# Designing a minibinder against an Asgard exonuclease

A tyrosine stands out on the target, an exonuclease from the Asgard group (the sequence may be one domain of it). It sits on a strand whose backbone pairs with a strand of the starting design, an 89-residue minibinder. All structures here are computed, and each gain or loss in binding reflects a model's judgment of the variant's interface rather than a measurement.

Target: MNNGKIIVQLHNFSGINTCREFVKIALGLGAREIVFSKAAGTGATAGVPIAQKLAHSKKANVLYLQEIEDAIELISPDYVYLFIKRPFSKEVFNPEEIINSYKEDKTILLIFGGAEPGITKRELEYGIPVYFNKVNELGCLGEVTLALYQLRNLIEDD

Starting binder: MKKELKRGGDKIIIYIPKDEEEIIEVNGEKVNPDNIAHVAYASDGELKNYAFLELSRDRKLLEKIIKRVFKDFGEEEKFEEFMKKVKEL

Modelled complex:
């Protein structure tokens, strides 16, 4: 039985530090497929190259794309989850559901938004909007940390 | 292996290393041959898409990216021949 893929994407961000820390967190929690999209300013020109350099040391893949639609077209994920605050999301992040899909050789794309505007209302049609129960305003770095930690715990036996 | 496609003001460069030790120079910069394909797409002098894909782990995604590039540049009929050469590496 082959496991699928869990891919993380940072969308609509502007800053070198956010890009660098996002990739460091993702790699540290076991992700090896990372997408950046719609970066502004030095996020695009310096941040993405720095992130790629870090990912390369871990044999991880990095894509920089313009839109969420591009990522969906190229990756063809089976499921897309959009991390966005209420009231734009009505479903709680369910790591057990995602891991069940992962164990069935499915590709899951988790999209996190950078600081304002991040993921827009128009972009909600691309996936399932989710939030974390019992927490408020983590930001993209907190969100990717919490999501990947919970998923990793369910994959590992111990 | 290097492939360059041009269409008007748009340009793409595809580098696929022969092996992990091959050093490839792109516009004066050395590209790490550590089994990583380097696909860069620019339109009107602006970088539009960028991919660093380890050949051993995600060749299907690499193939999809390259196919889209050949289609966008009007050379879709040459894609299969190019990918045949890549698979021989």
């Amino acid at each position: 039985m082959n496991n699928g893929k869990i891919i993380v994407q940072l969308h609509n961000f502007s800053g070198i530090n956010t890009c660098r820390e996002f990739v460091k967190i993702a790699l540290g929690l076991g992700a090896r497929e990372i997408v950046f999209s719609k970066a502004a300013g030095t996020g695009a020109t310096a941040g993405v190259p720095i992130a790629q350099k870090l990912a390369h040391s871990k044999k991880a893949n990095v894509l920089y794309l313009q839109e969420i639609e591009d990522a969906i077209e190229l990756i063809s994920p089976d499921y897309v989850y959009l991390f966005i605050k209420r009231p734009f999301s009505k479903e709680v992040f369910n790591p057990e559901e995602i891991i069940n899909s992962y164990k069935e050789d499915k590709t899951i794309l988790l999209i996190f938004g950078g600081a304002e505007p991040g993921i827009t209302k128009r972009e909600l049609e691309y996936g399932i909007p989710v939030y974390f129960n019992k927490v408020n305003e983590l930001g993209c770095l907190g969100e990717v940390t919490l999501a990947l930690y919970q998923l990793r715990n369910l994959i590992e036996d111990d | 292996m290097k492939k360059e496609l041009k269409r008007g003001g748009d340009k793409i460069i595809i580098y696929i290393p022969k092996d992990e030790e091959e050093i490839i120079e792109v516009n004066g910069e050395k590209v790490n041959p550590d089994n990583i394909a380097h696909v860069a797409y620019a339109s009107d002098g602006e970088l539009k898409n960028y991919a660093f894909l380890e050949l051993s782990r995600d060749r299907k995604l690499l193939e999809k990216i390259i196919k889209r590039v050949f289609k966008d540049f009007g050379e879709e009929e040459k894609f299969e021949e190019f990918m045949k050469k890549v698979k021989e590496l």

Each trial changes the running best, initially the starting binder, and is compared with it.

## Trial 1: Asp58→Gln

Binder Asp58, in a loop, forms a salt bridge with target Lys5 but lies near the like-charged Glu33. Does a neutral amide suit this spot?

Prediction: The variant ranks lower and is dropped. The model cannot place it with confidence, but the attraction to Lys5 plausibly outweighs any repulsion from Glu33.

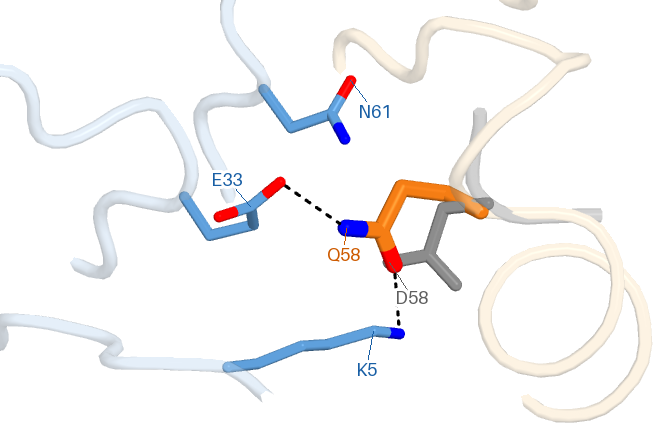
Asp58→Gln near target Lys5, Glu33 and Asn61, with the old side chain gray, the new one orange and target residues blue. Throughout, dashed lines are the polar contacts of just the one model drawn; the text follows the consensus of the predictions, so the two can differ.

## Trial 2: Asp34→Tyr

Another binder loop residue, Asp34, pairs with target Lys59. What happens when an aromatic ring replaces its charge?

Prediction: The change is predicted to be neutral and is not kept. Its pose is uncertain, though the result suggests that this salt bridge contributes little.

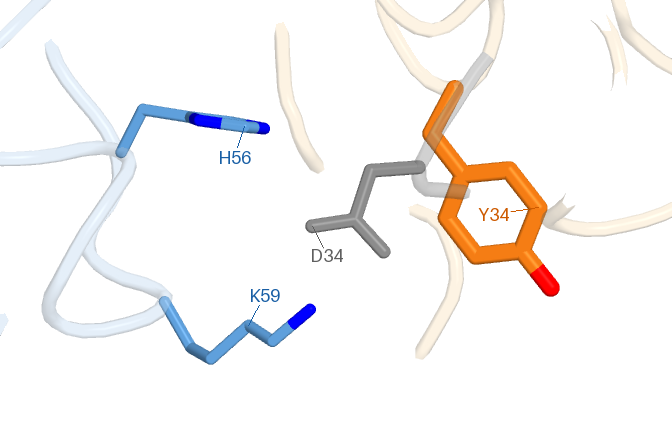
Asp34→Tyr, overlaid on the earlier pose, with target His56 and Lys59.

## Trial 3: Asp34→Glu + Phe52→Gly + Ile65→Glu

Besides lengthening the acid facing target Lys59, this trial alters two hydrophobic binder residues. Phe52, on the pairing strand, rests against target Gln52 and bonds backbone to backbone with Val62. Ile65, in the first helix, touches target Leu74. How does the combination fare?

Prediction: Predicted affinity falls, so the starting binder stays. No reliable pose emerges. Glycine may loosen the strand and glutamate may sit poorly against leucine, but their effects cannot be separated.

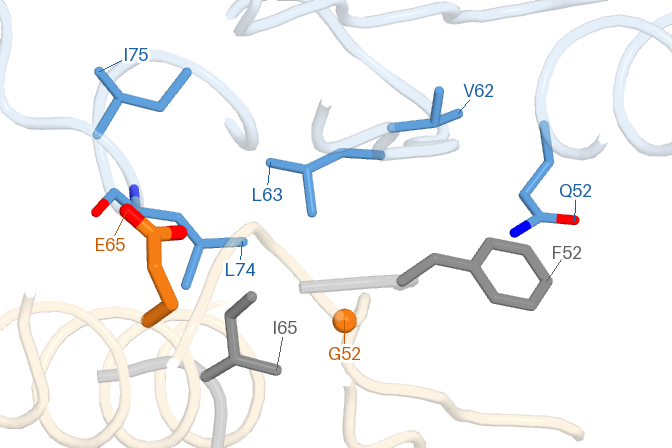
Phe52→Gly and Ile65→Glu, overlaid on the earlier pose, with target Gln52, Val62, Leu63, Leu74 and Ile75.

## Trial 4: Leu47→His + Asp58→Thr + Arg68→Val

Binder Leu47, on the pairing strand, grazes target Gln66. Asp58 pairs with target Lys5, and the helix residue Arg68 forms salt bridges with target Asp70 and Glu73. Can shape stand in for charge?

Prediction: The trio is predicted to destabilize the complex and is discarded. Its placement is unresolved. Losing Asp58 was already unfavorable alone, so the cost of losing Arg68 remains unknown.

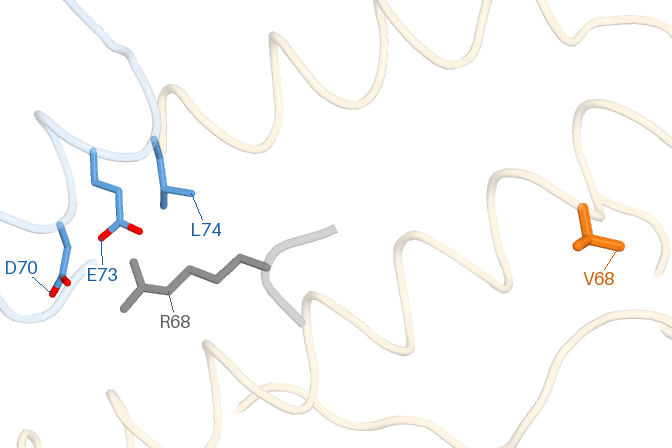
Arg68→Val, overlaid on the earlier pose, with target Asp70, Glu73 and Leu74.

## Trial 5: Tyr50→Trp + Ala51→Ser

Binder Tyr50 hydrogen-bonds through its backbone to the target's strand tyrosine, Tyr64. Next along the binder, Ala51 brushes target Val62 and Leu63. What do a larger ring and an added hydroxyl bring?

Prediction: This variant is predicted to bind more weakly and is set aside. With no dependable structure, one can only suggest that tryptophan crowds the strands or that serine suits its nonpolar neighbors poorly.

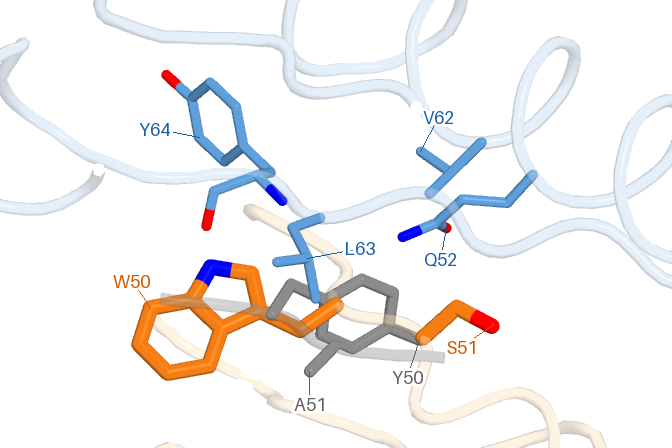
Tyr50→Trp and Ala51→Ser with target Gln52, Val62, Leu63 and Tyr64.

## Trial 6: Lys64→Met

From the binder's helix, Lys64 lies against target Leu74 and hydrogen-bonds to that residue's backbone and to Ser76. Would a nonpolar chain of similar length serve?

Prediction: The swap is predicted to be deleterious, and lysine stays. The pose is doubtful, but methionine cannot donate side-chain hydrogen bonds, so the charged tip probably matters.

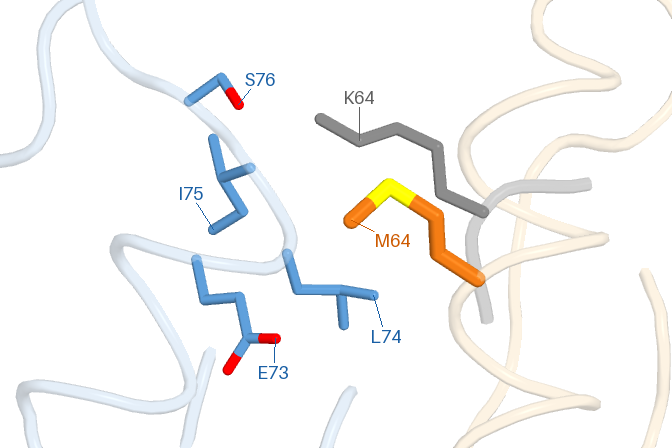
Lys64→Met with target Glu73, Leu74, Ile75 and Ser76.

## Trial 7: Glu54→Asn

Binder Glu54, on the pairing strand, makes a backbone hydrogen bond to target Asn61. Does a shorter, uncharged side chain make a difference?

Prediction: Predicted affinity rises, and this becomes the running best. Asn54 keeps the same bond, so the contacts do not explain the gain.

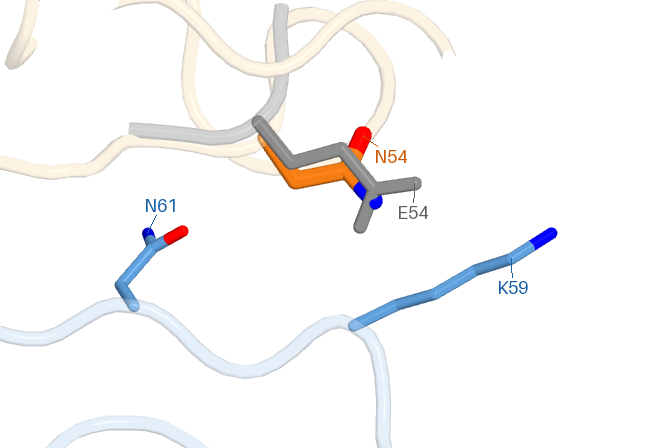
Glu54→Asn with target Lys59 and Asn61.

## Trial 8: Tyr50→Ser

In the running best, binder Tyr50 leans on target Val48 while its backbone pairs with Tyr64. How much does the ring matter?

Prediction: Serine ranks about level and is not adopted. It retains the backbone pairing and hydrogen-bonds to target Gln52, while binder Lys64 loses its bond to target Ser76. The ring appears dispensable, perhaps because a polar contact compensates.

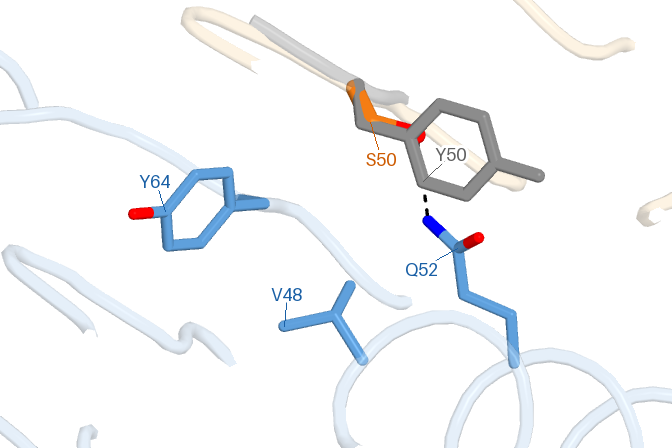
Tyr50→Ser with target Val48, Gln52 and Tyr64.

## Trial 9: Glu29→Ile + Asn49→Ala

Binder Glu29, on another strand, lies along target Lys53 and forms a salt bridge with it. Binder Asn49 only skims target Tyr64, Leu65 and Gln66. Are nonpolar residues a better match?

Prediction: The pair ranks lower and is left behind. The modelled arrangement is unreliable. The missing salt bridge could be responsible, although alanine may contribute.

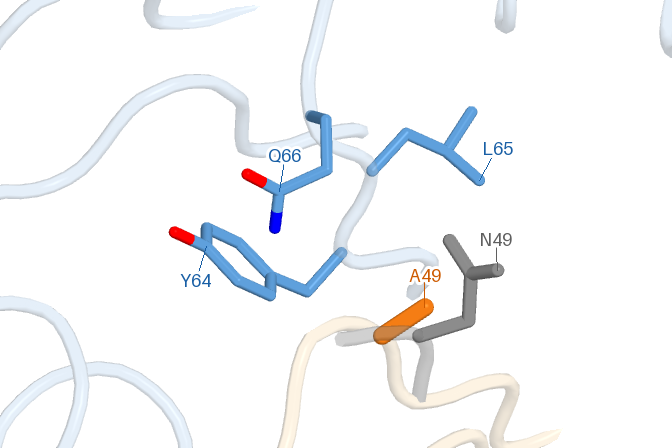
Asn49→Ala with target Tyr64, Leu65 and Gln66.

## Trial 10: Ile65→Arg

Binder Ile65 now nestles against target Leu63 and Leu74. Can the long arm of arginine take its place?

Prediction: Predicted affinity falls sharply, and isoleucine is retained. No convincing pose is found. A bulky, charged group probably fits badly against these leucines, consistent with the decline when glutamate was tried here among other changes.

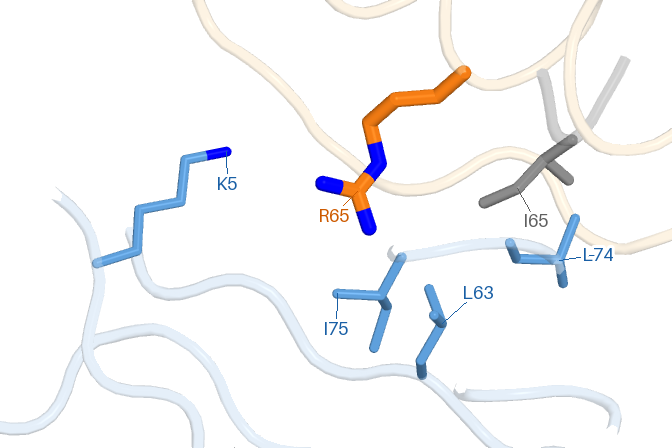
Ile65→Arg, overlaid on the earlier pose, with target Lys5, Leu63, Leu74 and Ile75.

## Trial 11: Tyr50→Thr + Asn54→Phe

Binder Tyr50 contacts target Val48 and Tyr64, and the backbone of Asn54 bonds to target Asn61. What follows when the strand loses a ring at one position and gains one at the other?

Prediction: Weaker binding is predicted, and neither change is kept. The geometry is uncertain. Since serine was tolerated at 50, suspicion leans toward Phe54, though threonine's branched shape cannot be ruled out.

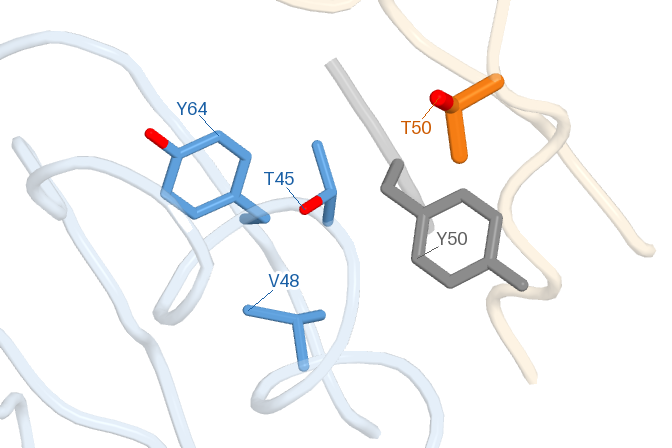
Tyr50→Thr, overlaid on the earlier pose, with target Thr45, Val48 and Tyr64.

## Trial 12: Asn49→Ile + Ala51→Trp + Asn54→Glu

Binder Asn49 and Ala51 make only glancing contact with the target strand between Val62 and Gln66. Position 54, bonded to target Asn61, returns to glutamate. Is there space for larger side chains along this seam?

Prediction: The set is predicted to destabilize the complex severely and is rejected. It yields no trustworthy pose. Glu54 undoes an earlier gain, and tryptophan may be too large where alanine fitted.

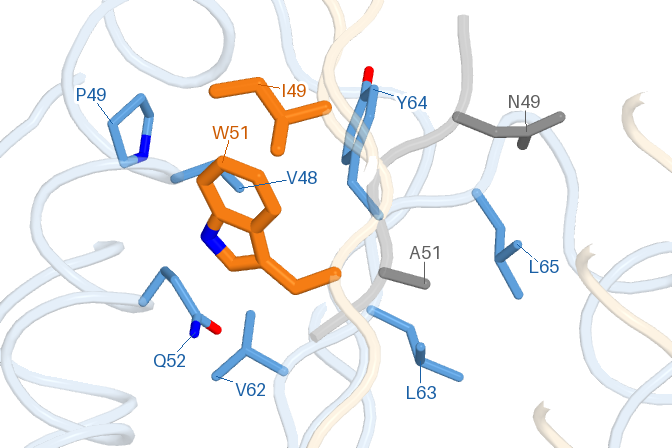
Ala51→Trp and Asn49→Ile with target Val48, Pro49, Gln52 and Val62 through Leu65.

## Trial 13: Asn49→Ile + Arg57→Gln

Binder Asn49 sits loosely beside target Leu65. The loop residue Arg57 forms a salt bridge with target Glu33 and hydrogen-bonds to the backbones of Arg32 and Lys59. What comes of trading polar contacts for a hydrophobic side chain elsewhere?

Prediction: The variant is predicted to bind much more tightly and becomes the running best. Ile49 settles against target Leu65, while Gln57 just grazes Lys5 and Glu33. Binder Leu47 gains contact with target Ala44, Lys48 with Gln66, and Lys64 with the backbone of Glu73, though Ile65 slips off Leu74.

Isoleucine favors strands and matches leucine's nonpolar surface, which may explain the gain, but neither change is tested alone. Its presence here suggests that the other changes caused trial 12's decline.

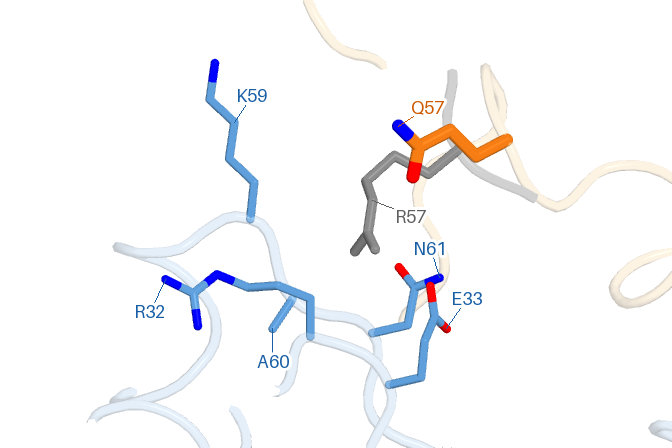
Arg57→Gln with target Arg32, Glu33, Lys59, Ala60 and Asn61.

## Trial 14: Leu47→Ile + Leu53→Asp + Leu61→Asn

Binder Leu47 touches target Ala44 and Tyr64, with a backbone bond to Gln66. Binder Leu53 rests on target Asn61, and Leu61, in the helix, on target Leu74. How readily can these leucines be replaced?

Prediction: The combination ranks far lower and is abandoned. Its position on the target is unclear. The polar replacements are the likelier cause, since they remove hydrophobic surface and aspartate is a poor strand former.

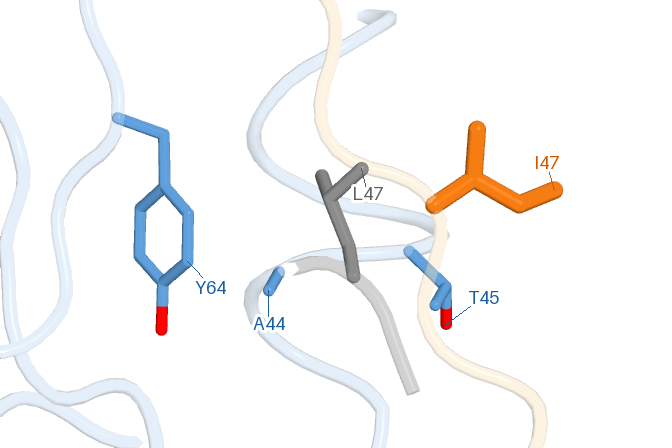
Leu47→Ile, overlaid on the earlier pose, with target Ala44, Thr45 and Tyr64.

## Trial 15: Arg59→Glu + Lys87→Arg

Binder Arg59 and Lys87 sit in the first and second helices, with no lasting hold on the target. Does the interface respond to them?

Prediction: Predicted affinity is essentially unchanged, and the running best stands. Neither new residue engages the target steadily, which probably explains the result, although binder Lys64 loses its bond to target Glu73.

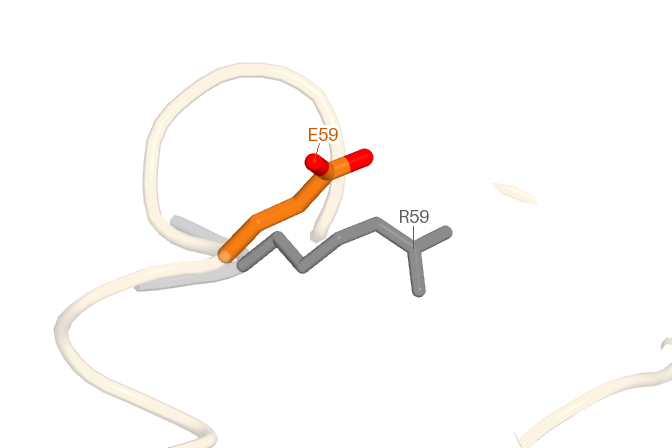
Arg59→Glu, with no target residue close enough to be drawn.

## Trial 16: Leu47→Ile + Ile65→Val + Lys71→Arg

Binder Leu47 lies against target Ala44 and Tyr64, Ile65 touches target Leu63, and the helix residue Lys71 has no consistent partner. What do three conservative swaps do together?

Prediction: They are predicted to be beneficial and are carried forward. Ile47 contacts target Thr45 and Tyr64 and keeps the backbone bond to Gln66. Val65 lightly touches target Leu63 and Leu74, and Arg71 forms a salt bridge with target Glu73.

Elsewhere, binder Tyr50 shifts from target Gln52 to Pro49, and Phe52 from target His56 to Val62. Binder Ile36 now meets His56, while Lys64 loses its bond to Glu73. The new salt bridge is a plausible contributor, but the changes share the credit.

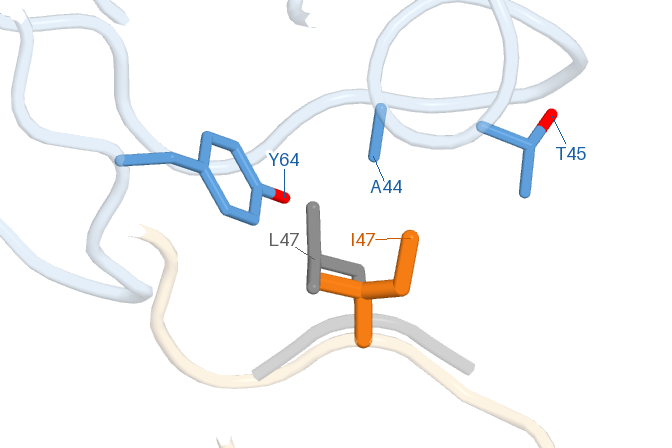
Leu47→Ile with target Ala44, Thr45 and Tyr64.

## The resulting design

The best design overall is that of trial 16, carrying Leu47→Ile + Asn49→Ile + Glu54→Asn + Arg57→Gln + Ile65→Val + Lys71→Arg. It ranks far higher than the start, and its interface is predicted with confidence.

Final binder: MKKELKRGGDKIIIYIPKDEEEIIEVNGEKVNPDNIAHVAYASDGEIKIYAFLNLSQDRKLLEKVIKRVFRDFGEEEKFEEFMKKVKEL

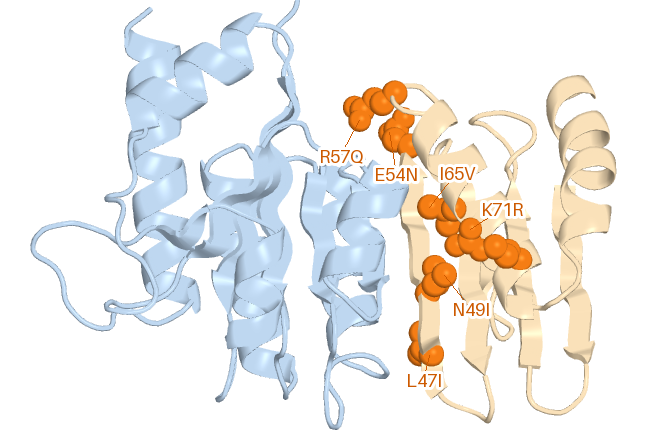
The whole final complex, with the target pale blue, the binder pale orange and side chains that differ from the start as orange spheres.

## What this target wants

The predictions favor a binder strand, positions 47 to 54, that pairs with the target from Asn61 to Gln66. Hydrophobic side chains line it: Ile47 against target Tyr64, Ile49 against Leu65, Phe52 against Val62 and Leu53 against Asn61. Asparagine is preferred to glutamate at 54, position 51 is probably best left as alanine, and 50 accepts tyrosine or serine.

Beside the strand, they favor a helix covering target Leu74, with leucine at 61 and a compact hydrophobic residue at 65. Charges border this patch: binder Lys64 reaches target Ser76, Arg68 meets Asp70 and Glu73, Arg71 also meets Glu73, and the loop's Asp58 pairs with Lys5. The salt bridges from binder positions 34 and 57 appear dispensable.

The clearest things to avoid, judging by single changes, are arginine at 65 and removing the charge at 58 or 64. Combined changes also argue, less directly, against glycine at 52, tryptophan at 51 and polar residues at 53 or 61.